# A minibinder against a bacterial SNase domain nuclease

The starting design was a helical minibinder of 63 residues, modelled with its second and third helices lying against a surface made mostly of loops on the target, a bacterial nuclease (SNase domain protein). All structures and binding outcomes here are computed predictions, and none was measured.

Target sequence: MSKRIIYLLVGLTALLLACGKNPPPQTERKGEPCVVERVLDGDTFVCKLQNGQEEKVRLIGVDTPESSANQKAHRDAERSGRSLEEIISMGKEAKAFTQSILKKGTTVYLETDVQKRDKYGRLLAYVWLEDGRMLNKVLVEEGYAQVYTVPPNVKYQDILLAAQRKAVQQKKGMWR

Starting design: MLTEKEKKMEEELFKAYEEYVKETGLYKELLDENFAQYFQQYLDNGYSLEEMIEYMEAYLESQ

Predicted structure:
Amino acid sequence: MSKRIIYLLVGLTALLLACGKNPPPQTERKGEPCVVERVLDGDTFVCKLQNGQEEKVRLIGVDTPESSANQKAHRDAERSGRSLEEIISMGKEAKAFTQSILKKGTTVYLETDVQKRDKYGRLLAYVWLEDGRMLNKVLVEEGYAQVYTVPPNVKYQDILLAAQRKAVQQKKGMWR
Amino acid sequence: MLTEKEKKMEEELFKAYEEYVKETGLYKELLDENFAQYFQQYLDNGYSLEEMIEYMEAYLESQ
């Protein structure tokens, strides 16, 4: 039997591999990659950018209850008629949920809107997970955050409002 | 409850909004419907009147 047929098949296979195109770059991911360092609250965390800078990130369009007895927790208790203990308990649940997703060393992708930073220097972002979910939306869907719109940052307001209506209907988290 | 200073600030913001709409024709119904809520949120975040005007105008111009 001739060995030349095997040589031609091997040559054809090598040609296909040599002519194979590299996959497109992964520049299509939304936002800038950032490696999680720690969670500060249900809607706030610290991550490290590729240039080594630490950023304190605040989730756009959502608000979680405070996990400690601070001025905002007292205002929320007064405005809602809930006890301070209830506010802090809900805030600890939201923080724990965010911690279960944002473990140290997790890579997330930060998408900004019109206003990049708040008055305190926090980076305002929509936070995309490796699986393609938006963390801002996930928190609302599970009832750990309510929609909290601060113009001009409204890019995903309709998506977040729809997620909140669903969470309310399903009695998730704070809506139970 | 808003203080007298805060009530005056809200009035000035609304006046700036109306003047901007008149000059540009840019309008968002949700801003009207939620004006008091957005003002309260700006206050809670510690923004000055000048910053509130700037962000409101950016909102009207974004789409």

On binder helix 2, Y38 rested against target T149 and P151, while Y42 touched target V150 and hydrogen-bonded to the backbone of P151. Binder Q41 and N45 met target Y148, and binder D44 formed salt bridges with target R75 and R79. In the binder's following loop, G46 and Y47 engaged target K119, with Y47 also reaching target Q115. Helix 3 gathered Y55, A58 and Y59 around target P152.

Each mutant was compared with the parent sequence, meaning the best design up to that point. All mutations were in the binder.

## The target's Y148 to P152 loop and its neighbours

The first mutation, Q41N, shortened a helix 2 glutamine that lay against target Y148. Against the parent sequence, it was predicted to win on binding by a wide margin, and it was carried forward. N41 kept the Y148 contact, hydrogen-bonded to that residue through its own backbone, and also bonded to the backbone of target T149. Elsewhere, binder E51 gained a salt bridge with target K119. The shorter amide probably matched the distance to the target loop better.

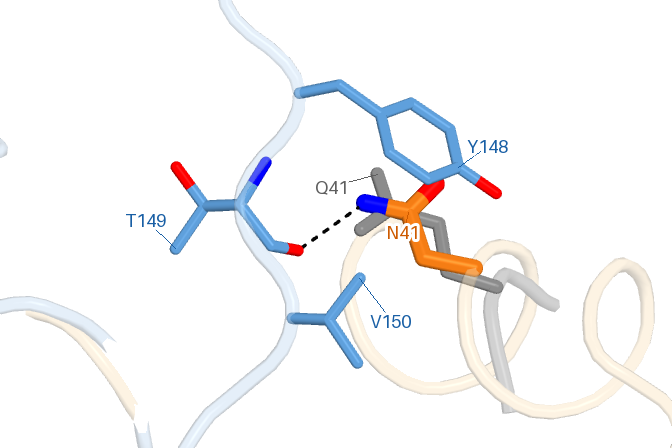
Q41N beside target Y148, T149 and V150, with the old side chain in gray, the new one in orange and target residues in blue. Dashes in these pictures mark polar contacts in a single prediction; only those that persist from model to model count as bonds in the text.

Y55T and Y59V together replaced tyrosines on helix 3, where Y55 had touched target Q115 and P152, and Y59 had covered target P151, P152 and V154. Following these mutations, the modelled complex was far less stable, and neither was kept. The binder shifted: T55 retained only Q115, V59 met target V114 and P152, binder A58 left P152, and binder L30 reached P151. Small branched side chains probably covered the prolines poorly, though the loss could not be assigned to either mutation alone.

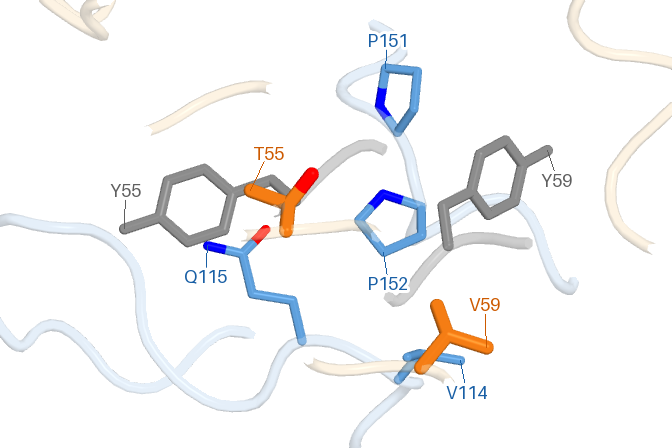
Y55T and Y59V near target V114, Q115, P151 and P152, with the old binder laid onto the new pose.

Y47T changed the binder's loop tyrosine, which hydrogen-bonded to target Q115 and leaned on target K119. This variant of the parent sequence was predicted to be a much weaker binder and was set aside. It could not be placed reliably on the target, so its contacts were unknown. Threonine retains a hydroxyl, but plausibly lacked the reach and surface of the tyrosine ring.

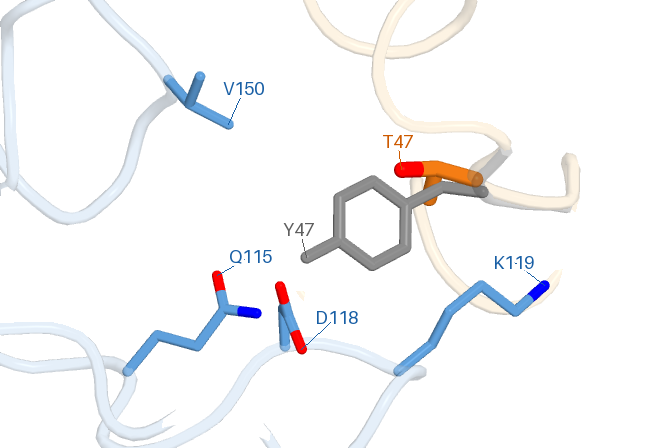
Y47T laid onto the earlier design's pose, near target Q115, D118, K119 and V150.

N45E put an acid on helix 2 in place of an asparagine that hydrogen-bonded to target Y148 and, through its backbone, to target Y120. The mutant won by a large margin in predicted binding and became the parent sequence. E45 preserved those bonds, settled against Y148 and formed a salt bridge with target R122. The added length and charge apparently outweighed both the nearby negative charge of target D118 and a lost contact between binder Q40 and target R79.

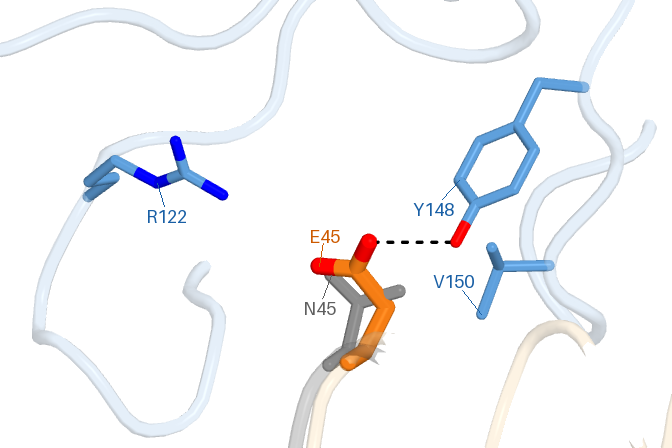
N45E with target R122, Y148 and V150.

## The surface around target P151 and P152

Y55L exchanged the helix 3 ring lying against target Q115 and P152 for an aliphatic side chain. With this mutation, the complex was computed to be more stable, and L55 was retained. Leucine touched the same target residues, and binder Y47 recovered its hydrogen bond to Q115, which the immediate parent had lacked. A compact hydrophobic residue may have covered the proline while leaving more room for that bond.

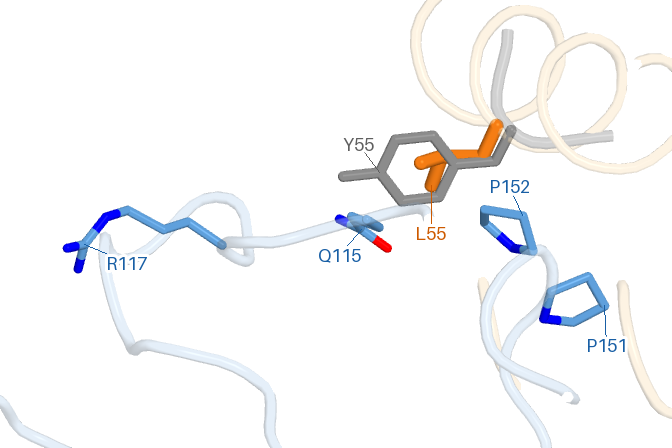
Y55L with target Q115, R117, P151 and P152.

L30D and Y42W came together on helix 2. Binder L30 only grazed target Q157, whereas Y42 contacted target V150 and P151 and hydrogen-bonded to the P151 backbone. The double mutant was predicted to be a stronger binder than the parent sequence, and both mutations were carried forward. D30 remained marginal, while W42 kept the P151 contact and hydrogen bond but no longer touched V150. Tryptophan offers a broad ring with a hydrogen-bond donor, which may suit this site, but the contacts did not explain the gain and neither mutation was tested alone.

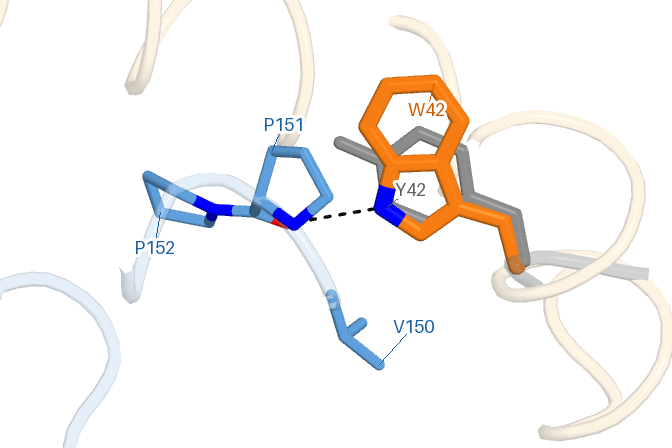
Y42W with target V150, P151 and P152.

Y38L and W42I replaced neighbouring aromatics on helix 2. Y38 lay against target T149 and P151 and by now hydrogen-bonded to target Q157, while W42 touched P151 and bonded to its backbone. Against the parent sequence, the pair lost heavily on predicted binding and was dropped. L38 still touched T149 and P151, and I42 still touched P151, but the hydrogen bonds were gone. This suggested that aliphatic contact was insufficient here, without showing which position mattered more.

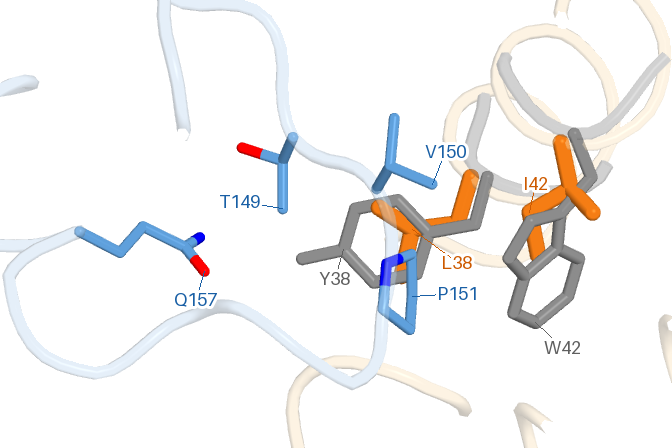
Y38L and W42I with target T149, V150, P151 and Q157.

Y59F removed the hydroxyl from the helix 3 tyrosine covering target P151, P152 and V154. The resulting complex was predicted to be about equally stable, and the parent sequence kept Y59. F59 made the same contacts, so the ring probably supplied what this nonpolar patch required, with little help from the hydroxyl.

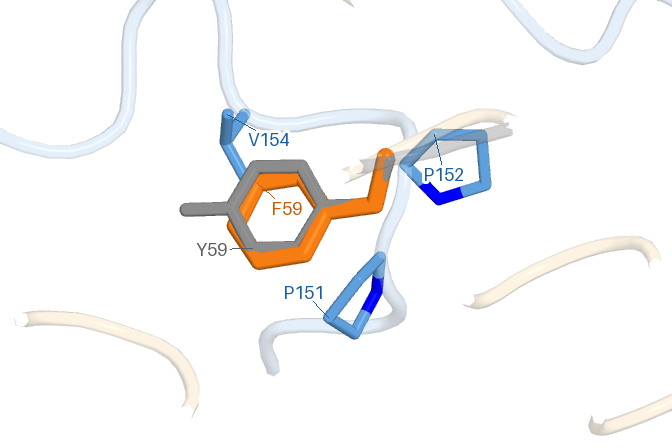
Y59F with target P151, P152 and V154.

Y38G deleted the helix 2 side chain that met target T149, P151 and Q157. As a variant of the parent sequence, it was computed to be a far weaker binder and was not kept. G38 had no lasting contact with the target. Losing the ring and its hydrogen bond was the likely cause, although glycine may also have loosened the helix.

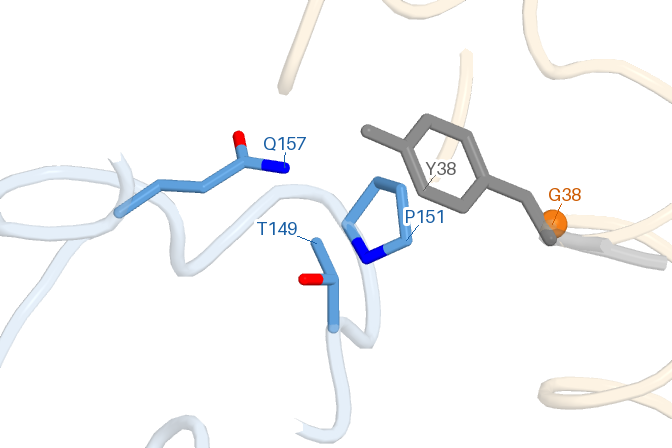
Y38G with target T149, P151 and Q157.

L55K placed a positive charge where the helix 3 leucine touched target Q115 and P152. It was predicted to lose to the parent sequence on binding, so leucine stayed. K55 kept those contacts and added a hydrogen bond to Q115. However, binder E45 lost its salt bridge to target R122 and its backbone bond to target Y120, while gaining contact with target V150. Lysine may have disturbed the seating of the binder enough to cancel the value of its new bond.

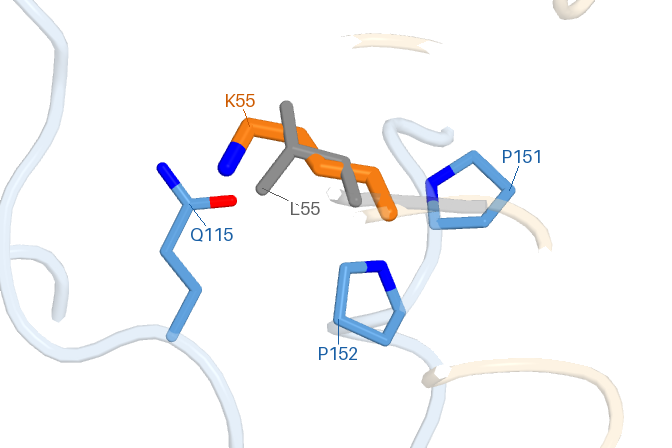
L55K with target Q115, P151 and P152.

## Helix 2 and the target's R75 and R79

Q40D introduced an acid at a helix 2 position that only brushed target R79. Following the mutation, the modelled complex was about as stable as before, and Q40 stayed. D40 found no consistent partner, and binder D44 no longer rested against target R75, though its salt bridges remained. Position 40 seemed too peripheral for a short acid to exploit the nearby arginine.

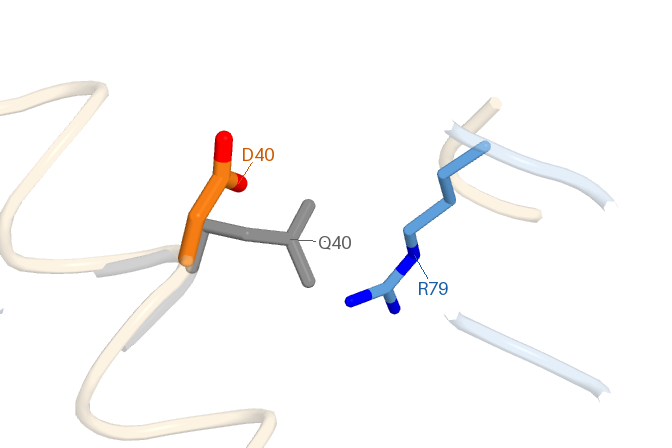
Q40D with target R79.

D44E lengthened the helix 2 acid that lay against target R75 and paired with both R75 and R79. This mutant was expected to be about as effective a binder as the parent sequence and was not adopted. E44 retained only the salt bridge to R75, which suggested that the pairing with R79 contributed little, as is common for salt bridges exposed to water.

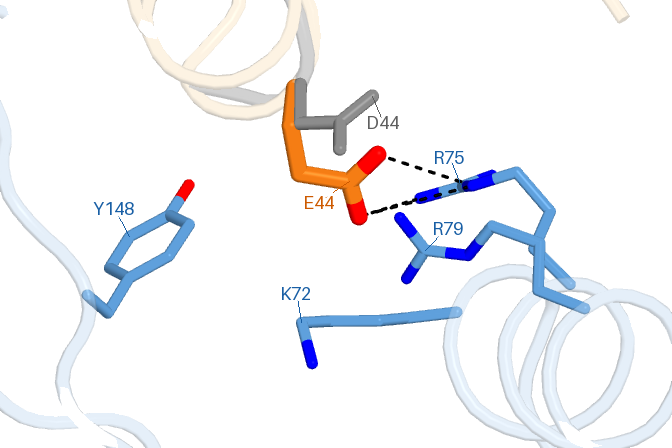
D44E with target K72, R75, R79 and Y148.

Q40F and W42K changed both the binder glutamine at the fringe of target R79 and the tryptophan bonded to the backbone of target P151. Against the parent sequence, the mutant lost by a wide margin in computed binding and was discarded. No dependable bound arrangement emerged. Putting a flexible, charged lysine in place of the ring against the proline was a plausible cause, but a contribution from F40 could not be excluded.

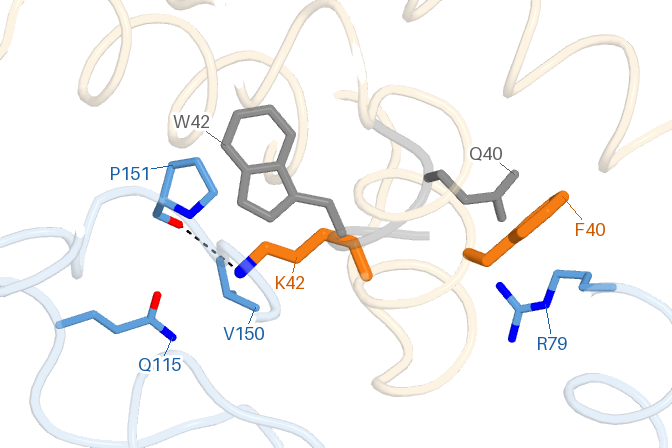
Q40F and W42K with target R79, Q115, V150 and P151.

## The Q115 patch and the periphery

Y47Q and L55M altered the binder residues around target Q115. Y47 hydrogen-bonded to it and lay along target K119, while L55 touched it and target P152. After these mutations, the complex was predicted to be less stable, and the parent sequence stood. Q47 scarcely reached K119, and M55 held only P152. As with L55K, binder E45 lost its links to target Y120 and R122 and met target V150. Releasing Q115 may have unsettled the wider interface, though the two mutations' effects were not separable.

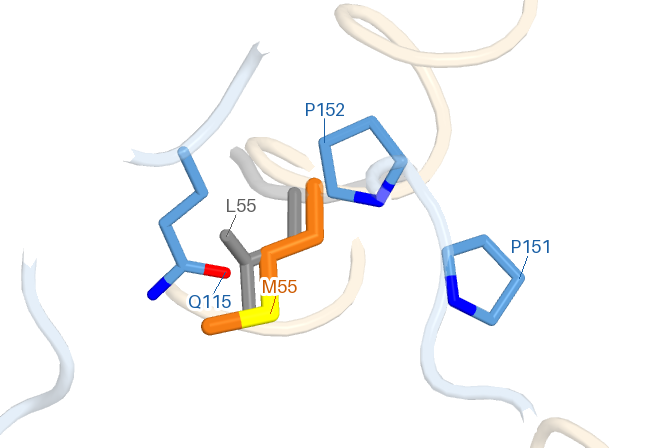
L55M with target Q115, P151 and P152.

F14K replaced a helix 1 phenylalanine that had no persistent contact with the target. The variant was predicted to bind about as well as the parent sequence, which kept F14. K14 likewise stayed clear of the interface, the probable reason for the tie. This did not establish whether the binder would fold equally well on its own.

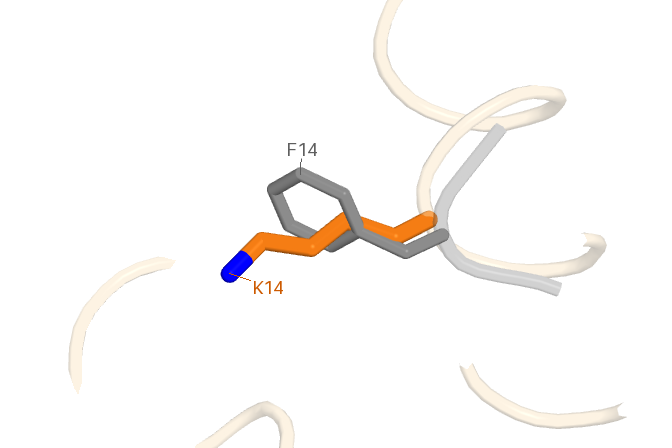
F14K, with no target residue close enough to be drawn.

D44Q removed the charge from the helix 2 aspartate paired with target R75 and R79. Against the parent sequence, it roughly tied on predicted binding, and D44 stayed. Q44 gave up the salt bridges, instead touching and hydrogen-bonding to target Y148, while binder E45 gained contact with target V150. Either the new contacts compensated or the salt bridges had been worth little.

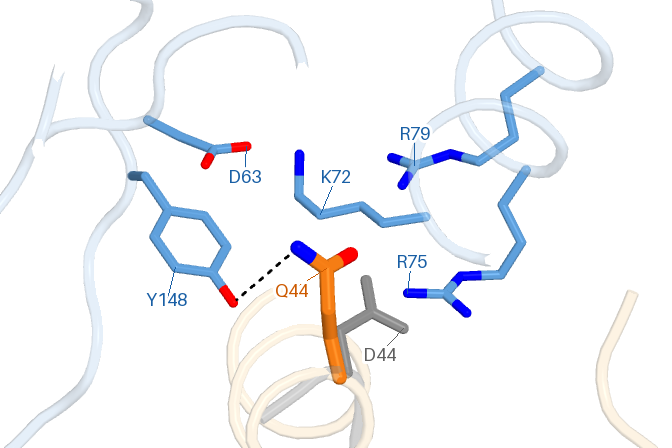
D44Q with target D63, K72, R75, R79 and Y148.

## The whole interface

The best design overall carried L30D, Q41N, Y42W, N45E and Y55L. Its predicted binding was far better than that of the starting design, and its interface was modelled with confidence.

Final design: MLTEKEKKMEEELFKAYEEYVKETGLYKEDLDENFAQYFQNWLDEGYSLEEMIELMEAYLESQ

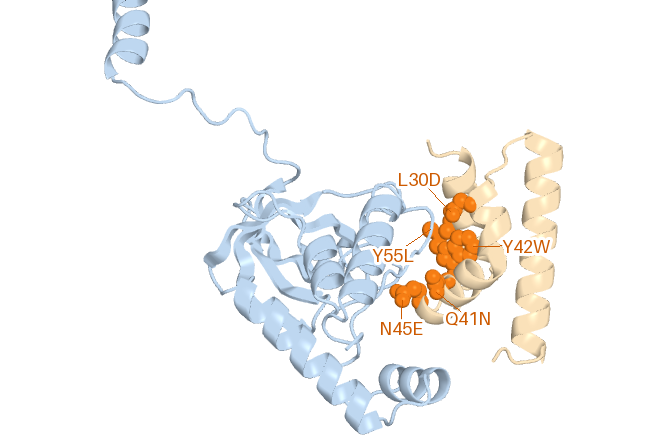
The final complex, with the target in pale blue, the binder in pale orange and side chains that differ from the start as orange spheres.

The predictions favored a binder that met the target's Y148 to P152 loop with well-placed polar groups at one end and nonpolar cover at the other. The largest gains came from asparagine at binder position 41, bonding to the backbone of target T149, and glutamate at 45, reaching target R122 and Y148. Around the target prolines, the models favored aromatic hydrogen-bond donors at 38 and 42, although the evidence for 42 came only from double mutants. They also favored leucine at 55, either tyrosine or phenylalanine at 59, and tyrosine at 47 to span target Q115 and K119.

Binder position 44 accepted aspartate, glutamate or glutamine, and the single mutations at 14 and 40 made little predicted difference. The changes to avoid, by these predictions, were stripping the ring from 38 or 47 and placing lysine at 55. Double mutants that removed the ring at 42 or 59 also fared far worse in the models, making aromatic side chains the safer choice against target P151 and P152.